# Mutating a nanobody against a TusA family sulfurtransferase

The target was a TusA family sulfurtransferase from Pseudocolwellia sp. AS88, possibly one domain of the full protein. Its binding site was largely helical, with hydrophobic patches beside positively charged side chains, and the binder was a 113-residue nanobody. Nothing was tested at the bench: all structures and effects on binding are a model's predictions.

Target sequence: MLTFVIVFKSISLYFKEPFKYKVKGGKLAFMLHKYDATNEKCPLPLVKMRVILKKMQTNDKCLISIADKGSKNDIPKYLTQAGYPFSSTVSASGIVELLIENR

Starting nanobody: QVQLVESGGGLVQPGRSLRLSCAASGYTLSDKEVAWYRQAPGKQRELVASIDSGGYPAYADSVKGRFTISRDNGKNTVYLQMNSLKPEDTAVYYCNVYVDDYWGQGTQVTVSS

Backbone model:
């Protein structure tokens, strides 16, 4: 006799901001995927970021904010190994922001 | 139907090793983020390790250097090699496909002298 527990687990807390600009007679649009991981611990920020990156279209970017020490070490290492271009900034509070481009 | 079947759990002494397997049927793992979670009695389920479609692992700090996640796409299976086991690793271990929210039934790991 099978016993199933139905688990509603679509908990993905991120938001998108589309960017658009006009070029003669047309529109060029891409998505900026923002992910605030400042309250999450390693390895969850890395795993969620990888899911976002896989969903990105051409020209989309991901902006991730990281506070956890393990994630600050692991995420740039992954991005380098997987070939994603990115830039980083550090706030006065020590939060790291990475702007990641799709390849 | 989709099934994820965990195996390889057991009772072992501290310092020993176990290898868990997560085999899928009715579902292809090769392009998925596959994770191992664990849950000890009275505690929240926690993410232990995850592996992406490219084979890149991620680990919780508590298991880095001791656990290794890997995948064998030819066998449609993901493994968790658990070395240097500690009593704190005692839990039910679950395999999960992150995006589609599929879970296995769990396999018990008990580390005790």
């Amino acid at each position: 006799m099978l016993t199933f527990v139905i688990v509603f687990k679509s908990i993905s807390l991120y938001f998108k901001e589309p960017f658009k600009y006009k070029v003669k007679g047309g529109k060029l649009a891409f998505m900026l995927h923002k992910y605030d991981a400042t309250n999450e611990k390693c390895p969850l920020p890395l795993v969620k970021m990888r899911v976002i990156l896989k969903k990105m279209q051409t020209n989309d970017k991901c902006l991730i904010s990281i506070a956890d020490k393990g994630s600050k070490n692991d995420i740039p290492k992954y991005l380098t190994q997987a070939g994603y271009p990115f830039s980083s900034t550090v706030s006065a509070s020590g939060i790291v922001e990475l702007l990641i481009e799709n390849r | 139907q989709v099934q994820l079947v965990e195996s390889g759990g057991g009772l072992v002494q501290p310092g020993r090793s176990l290898r868990l397997s997560c085999a899928a049927s009715g579902y292809t793992l090769s392009d998925k983020e596959v994770a191992w979670y664990r849950q000890a009695p009275g505690k929240q389920r926690e993410l232990v390790a995850s592996i992406d479609s490219g084979g890149y692992p991620a680990y919780a700090d508590s298991v880095k250097g001791r656990f290794t996640i890997s995948r064998d796409n030819g066998k449609n299976t993901v493994y968790l090699q658990m070395n240097s086991l500690k009593p704190e690793d005692t839990a039910v271990y679950y395999c999960n496909v992150y995006v589609d929210d599929y879970w296995g039934q769990g396999t018990q790991v008990t580390v005790s002298s």

Numbering runs sequentially along each chain, not by an antibody scheme. At the start, the binder's E33 (CDR1) and D52 (CDR2) formed salt bridges with the target's R50. The binder's Y56 (CDR2) lay against the target's Y78, Q81 and A82, and its framework L47 covered the target's P43, L44 and V47. A script chose the mutations, always applying them to the running best.

## A58S + Y98D + V99L

This design was a large predicted loss. The binder's A58 in CDR2 had touched the target's L46, while Y98 and V99 in CDR3 had rested on the target's V51. Serine and aspartate brought polar groups to those hydrophobic contacts, but the model could not place the variant reliably, leaving the cause open.

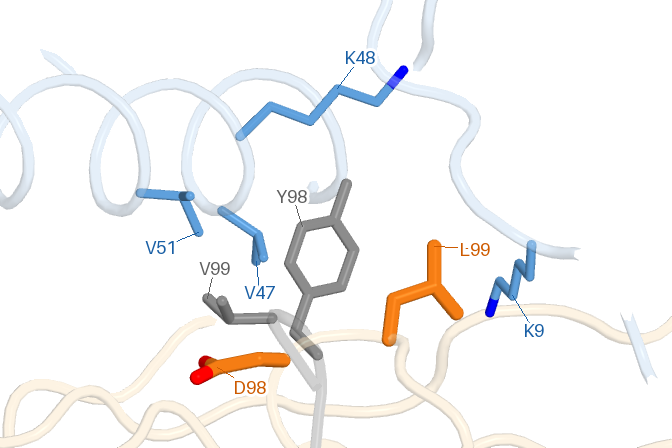
V99L and Y98D overlaid on the earlier pose near the target's V47, K48 and V51, with old side chains gray, new ones orange and target residues blue. In every panel, a dashed line is a polar contact in that particular model; the text counts only contacts that most of the models share.

## I51W

Tryptophan here was predicted to impair binding severely. The CDR2 isoleucine had only grazed the target's R50, and the mutant had no dependable placement. This position usually faces into a nanobody's core, so the large ring may have distorted the loop.

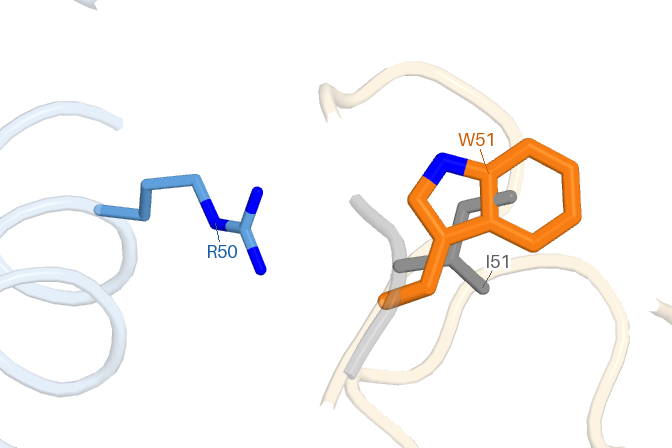
I51W beside the target's R50.

## D31A + S50G + Y56M

Together these were predicted to be very harmful. The binder's D31 in CDR1 had made a backbone hydrogen bond to the target's K54, and S50 in CDR2 had touched the target's V47. Methionine removed the Y56 ring and its hydroxyl from beside the target's Y78 and Q81. No trustworthy complex emerged to show which change mattered.

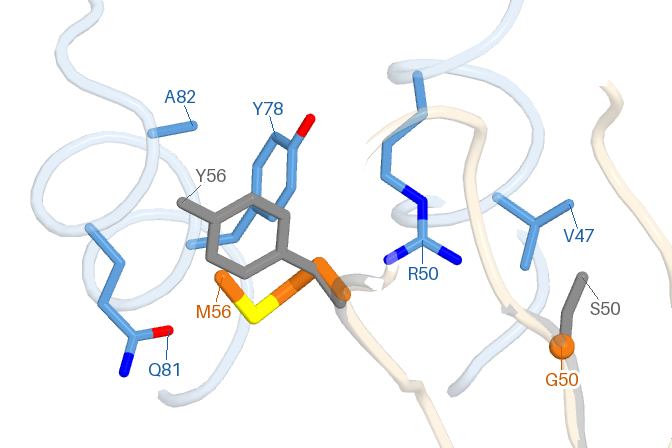
Y56M and S50G on the earlier pose, with the target's V47, R50, Y78, Q81 and A82.

## E33F + D52S + S53R

A steep predicted loss followed, and the binding mode became uncertain. Both acids that had paired with the target's R50 were gone, and CDR2 position 53, at the fringe of the target's K54, became positive. Lost charge complementarity is a plausible explanation.

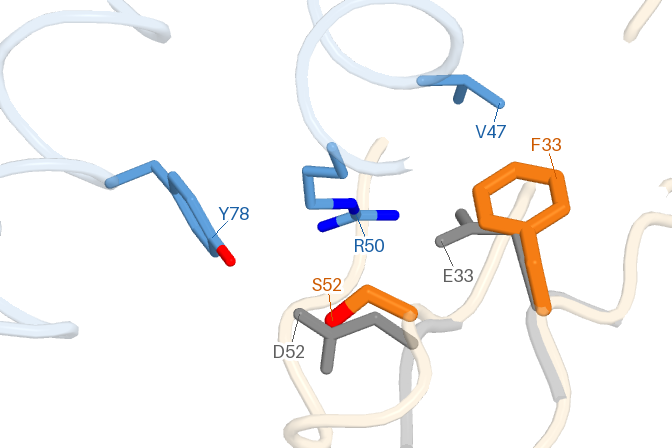
E33F and D52S on the earlier pose, near the target's V47, R50 and Y78.

## A58Q + Y59I + D101Y

Binding was predicted to suffer badly, with no convincing docked arrangement. Glutamine put a longer, polar side chain where alanine had met the target's L46. Y59 in CDR2 had only brushed the target's C42 and P43, and D101 in CDR3 had no lasting contact, so the interface offered few other clues.

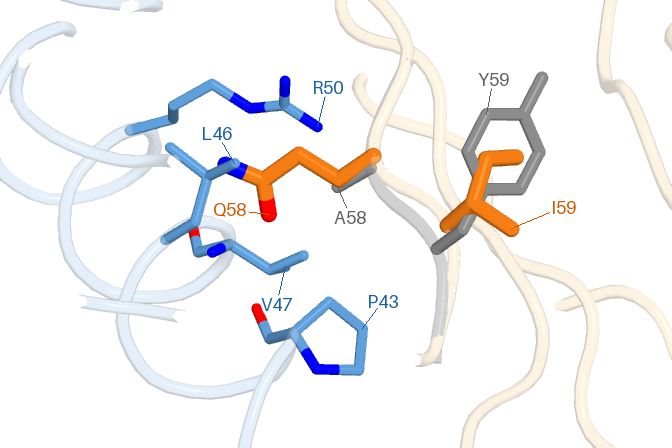
A58Q and Y59I on the earlier pose, by the target's P43, L46, V47 and R50.

## Y56F + A58I + Y98D

This combination was predicted to improve binding and became the running best. The binder's I58 reached the target's P43, L46, V47 and R50, while D98 formed a salt bridge with the target's K54 and touched V51 and K55. F56 kept the backbone hydrogen bond to the target's R50 but gave up the Y78, Q81 and A82 contacts.

The nanobody also moved. Its D61 left the like-charged target D68, at the price of the salt bridge from its K64 to the target's D74 and the hydrogen bond from its D52 to the target's Y78. No single mutation could take the credit.

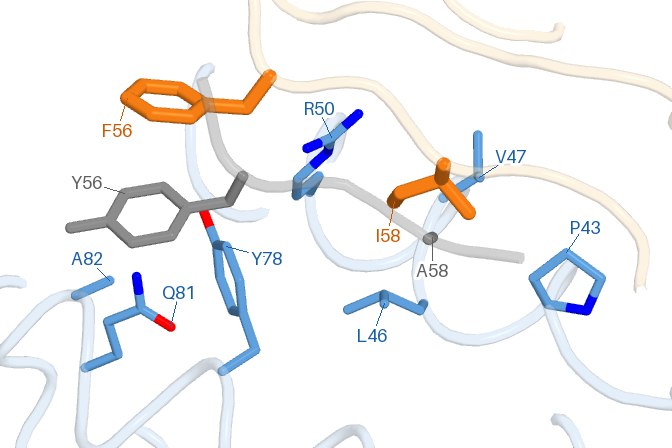
A58I and Y56F with the target's P43, L46, V47, R50, Y78, Q81 and A82.

## D52E

One extra methylene produced a large predicted loss. Like aspartate, glutamate lay against the target's R50 and formed a salt bridge with it, so the contacts did not explain the result. The longer side chain may have fitted less comfortably.

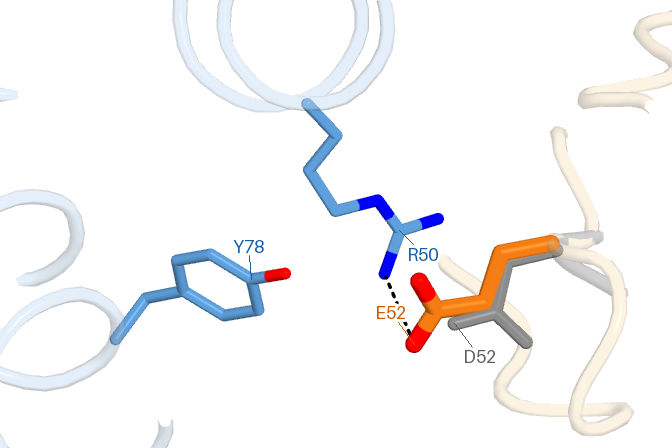
D52E near the target's R50 and Y78, with the old binder overlaid on the new pose.

## S50Y + I51Y + Y59F

These CDR2 mutations were predicted to be highly harmful and left the complex unresolved. A bulky ring replaced the small serine against the target's V47, and another replaced I51, which had scarcely met the target's R50. Crowding seems possible. Y59F removed a hydroxyl from a residue only marginally in touch with the target's P43.

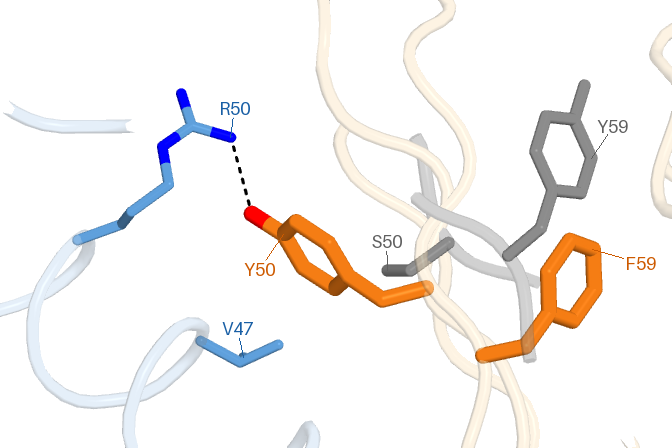
S50Y and Y59F near the target's V47 and R50.

## I51F + Y59N + D101T

The model predicted a heavy loss and found no reliable fit. In the running best, the binder's D101 had formed a salt bridge with the target's K55, which threonine could not keep. Binder position 51 again received an aromatic ring and position 59 lost one, so several causes were possible.

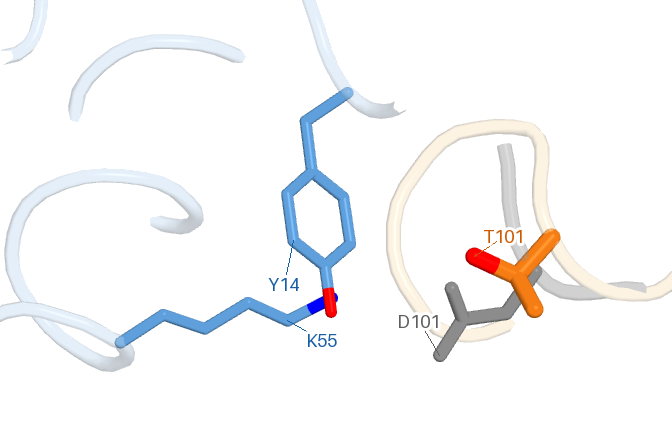
D101T on the earlier pose, near the target's Y14 and K55.

## I58A

Restoring alanine was a predicted gain, and this design became the running best, retaining F56 and D98. The smaller side chain touched only the target's P43, giving up L46, V47 and R50. Meanwhile, the binder's D52 regained its hydrogen bond to the target's Y78, and E33 settled against the target's R50. Isoleucine's bulk may have held those acids away from their preferred fit.

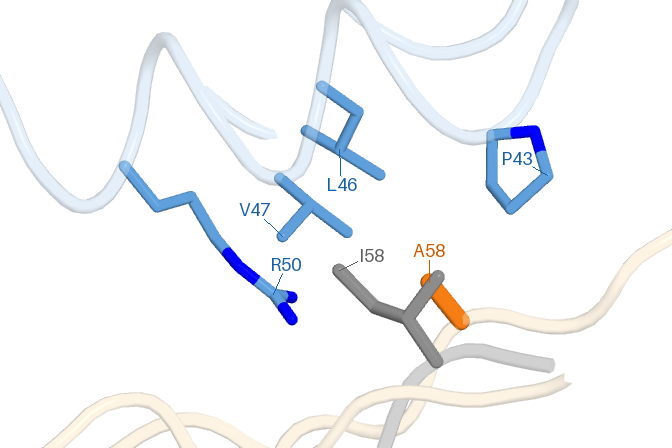
I58A with the target's P43, L46, V47 and R50.

## S50E + D52Y + D101I

This set was predicted to impair binding sharply, and its placement was uncertain. Tyrosine removed the charge with which the binder's D52 had engaged the target's R50, while glutamate put a charge beside the hydrophobic target V47. D101 had by then only skimmed the target's K55.

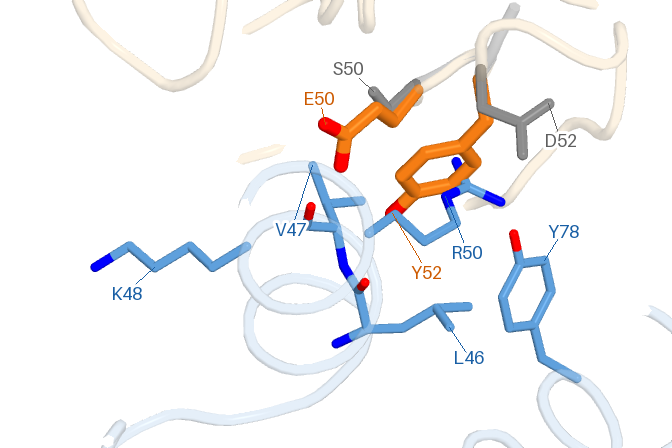
D52Y and S50E on the earlier pose, among the target's L46, V47, K48, R50 and Y78.

## G55L + F56Y + V99P

The result was a major predicted loss, without a credible complex. Position 56 regained its hydroxyl, and proline replaced a valine that had contacted the target's K48 and V51. G55 in CDR2 had no consistent contact, but glycine permits backbone turns that leucine resists, so the loop's shape may have suffered.

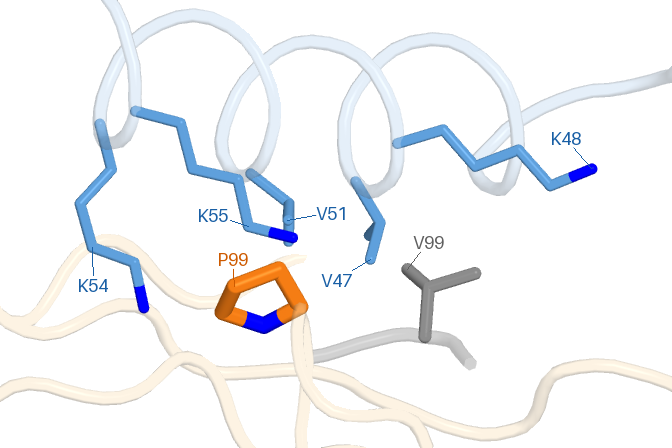
V99P on the earlier pose, near the target's V47, K48, V51, K54 and K55.

## E33A + D52G + F56M

These were predicted to be strongly harmful. The binder again lost both acidic partners of the target's R50, along with the hydrogen bond to the target's Y78 and the ring at position 56. The model could not settle on a complex, consistent with the acids serving as an anchor.

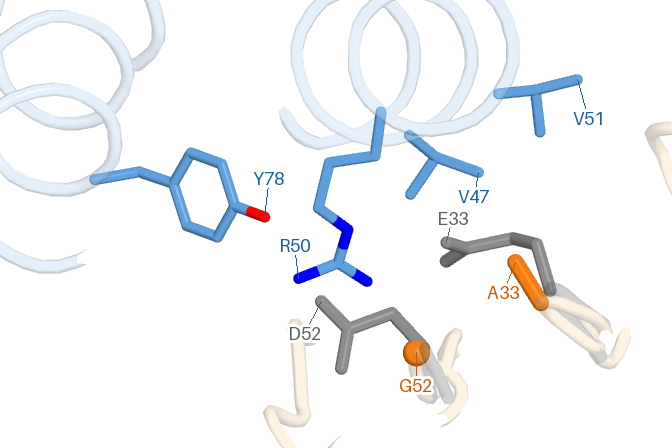
E33A and D52G on the earlier pose, with the target's V47, R50, V51 and Y78.

## D31N + A58S + V99I

Though chemically modest, these mutations were predicted to impair binding greatly, and no firm pose remained. Asparagine removed a negative charge near the target's K54, serine added polarity by the target's P43, and isoleucine added bulk by the target's K48 and V51. D31's hydrogen bond had involved the backbone, so the contacts gave no clear explanation.

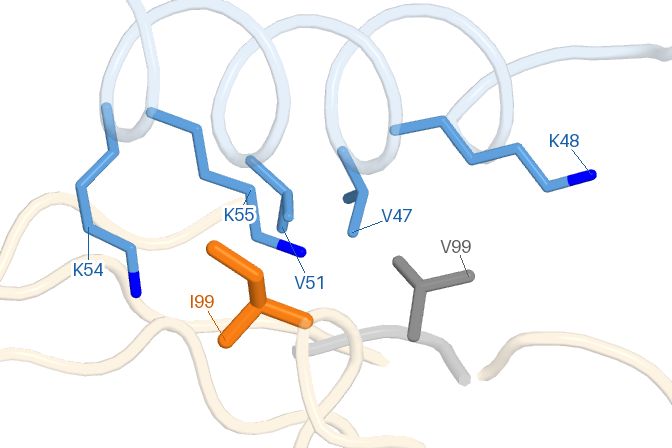
V99I on the earlier pose, near the target's V47, K48, V51, K54 and K55.

## K32Q + Y59L + D98R

Here the predicted loss was severe and the docking unreliable. The binder's K32 in CDR1 and Y59 had been peripheral, but D98 had paired with the target's K54. Arginine reversed that charge, probably turning attraction into repulsion.

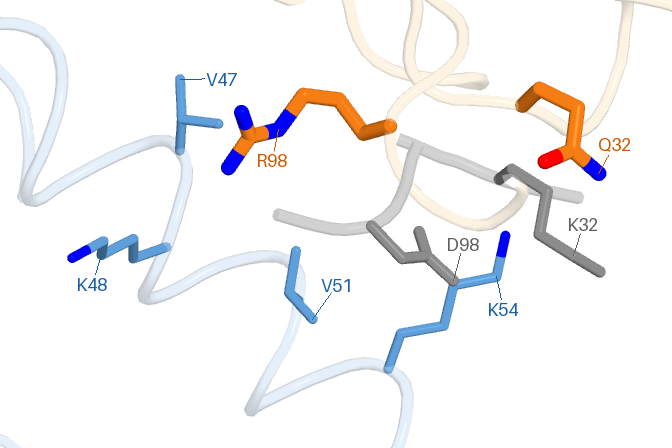
D98R and K32Q near the target's V47, K48, V51 and K54.

## E33D + S50D + F56Y

This design was predicted to be very harmful. The nanobody shifted, with D33 forming salt bridges to the target's R50 and K54, D50 also pairing with R50, and Y56 reaching the target's Y78 and Q81. However, the binder's D52 lost its salt bridge, D31 lost its hydrogen bond, and D61 approached the target's D68 again. The added acid may have competed with D52 for the same arginine.

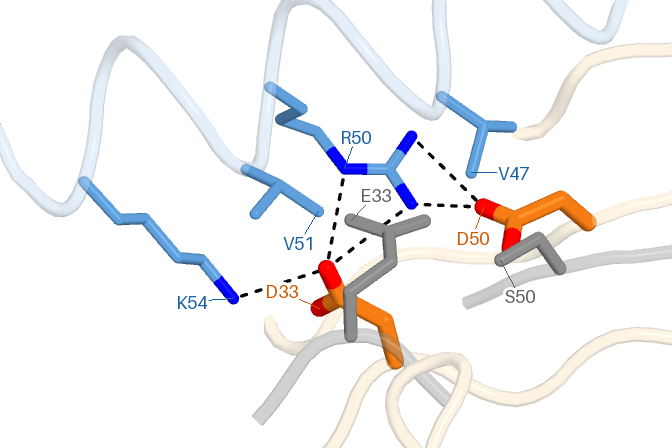
E33D and S50D with the target's V47, R50, V51 and K54.

## D31G + D52N + Y59W

Another large predicted loss came with an ill-defined complex. Asparagine kept the shape of the binder's D52 but could not form its salt bridge to the target's R50. Glycine may also have loosened CDR1 near the target's K54, while tryptophan added bulk near the target's P43.

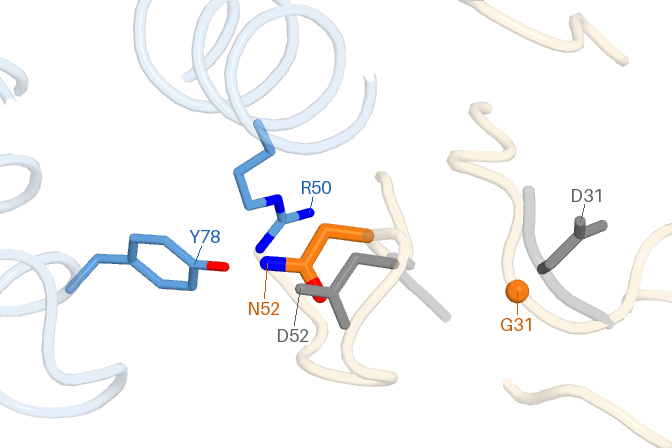
D52N and D31G on the earlier pose, near the target's R50 and Y78.

## F56Y + D98I + V99P

The trio was predicted to be helpful and was carried forward as the running best. Y56 recovered its contacts with the target's Y78, Q81 and A82, including the hydrogen bond to Q81's backbone, and the binder's A58 met the target's L46 again. CDR3 largely let go: I98 only grazed the target's V47 and V51, the K54 salt bridge vanished, and P99 had no persistent contact.

F56Y and V99P had fared badly alongside G55L, so that earlier loss probably reflected the leucine, the retained D98, or both.

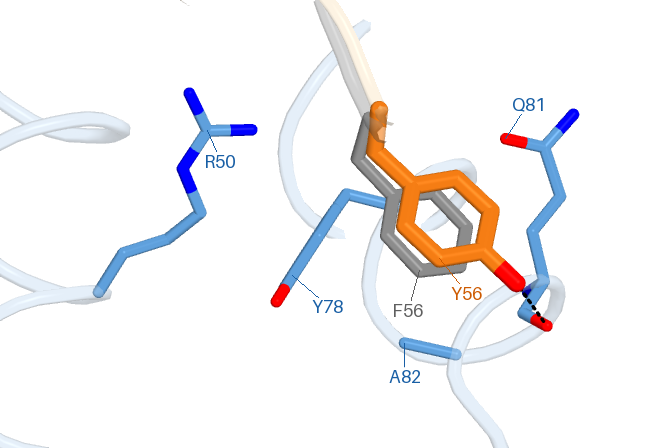
F56Y with the target's R50, Y78, Q81 and A82, the old binder overlaid on the new pose.

## K32N + A58S + D101Q

These mutations brought a large predicted loss. The binder's S58 traded contact with the target's L46 for a hydrogen bond to R50, and Y56 slipped off the target's A82. N32 and Q101 stayed at the margins. Serine may have disturbed the arrangement around the arginine, though its effect was not isolated.

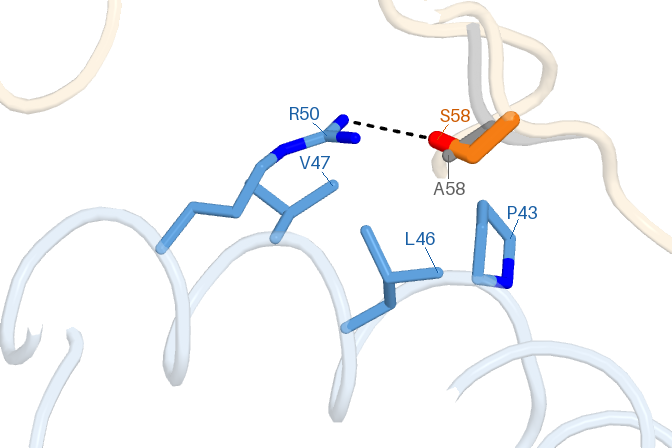
A58S with the target's P43, L46, V47 and R50.

## What this target wants from a binder

The overall best came from F56Y + D98I + V99P.

Final nanobody: QVQLVESGGGLVQPGRSLRLSCAASGYTLSDKEVAWYRQAPGKQRELVASIDSGGYPAYADSVKGRFTISRDNGKNTVYLQMNSLKPEDTAVYYCNVIPDDYWGQGTQVTVSS

It was predicted to bind far better than the start, with a confidently modelled interface, yet differed only by Y98I + V99P. Neither residue made substantial contact, so the benefit may have come indirectly, through the shape of CDR3.

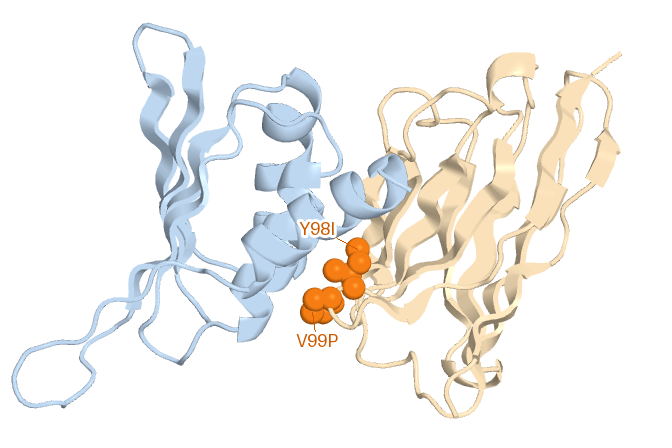
The final complex, with the target pale blue, the binder pale orange and side chains that differ from the start as orange spheres.

The predictions favored acids at binder positions 33 and 52 to hold the target's R50, with aspartate preferred over glutamate at 52. They favored a small alanine at 58 and an aromatic ring at 56, where the final tyrosine reached the target's Y78, Q81 and A82. The binder's D31 held the target's K54 through a backbone hydrogen bond. The framework contributed too: L47 covered the target's P43, L44 and V47, R45 met the target's F4, and K64 paired with the target's D74.

The clearest things to avoid were tryptophan at binder position 51, glutamate at 52 and isoleucine at 58, each compared in a single mutation. Combinations that removed the acids, put a polar residue at 58, or replaced S50 or Y59 were also predicted to impair binding, though individual blame remained uncertain.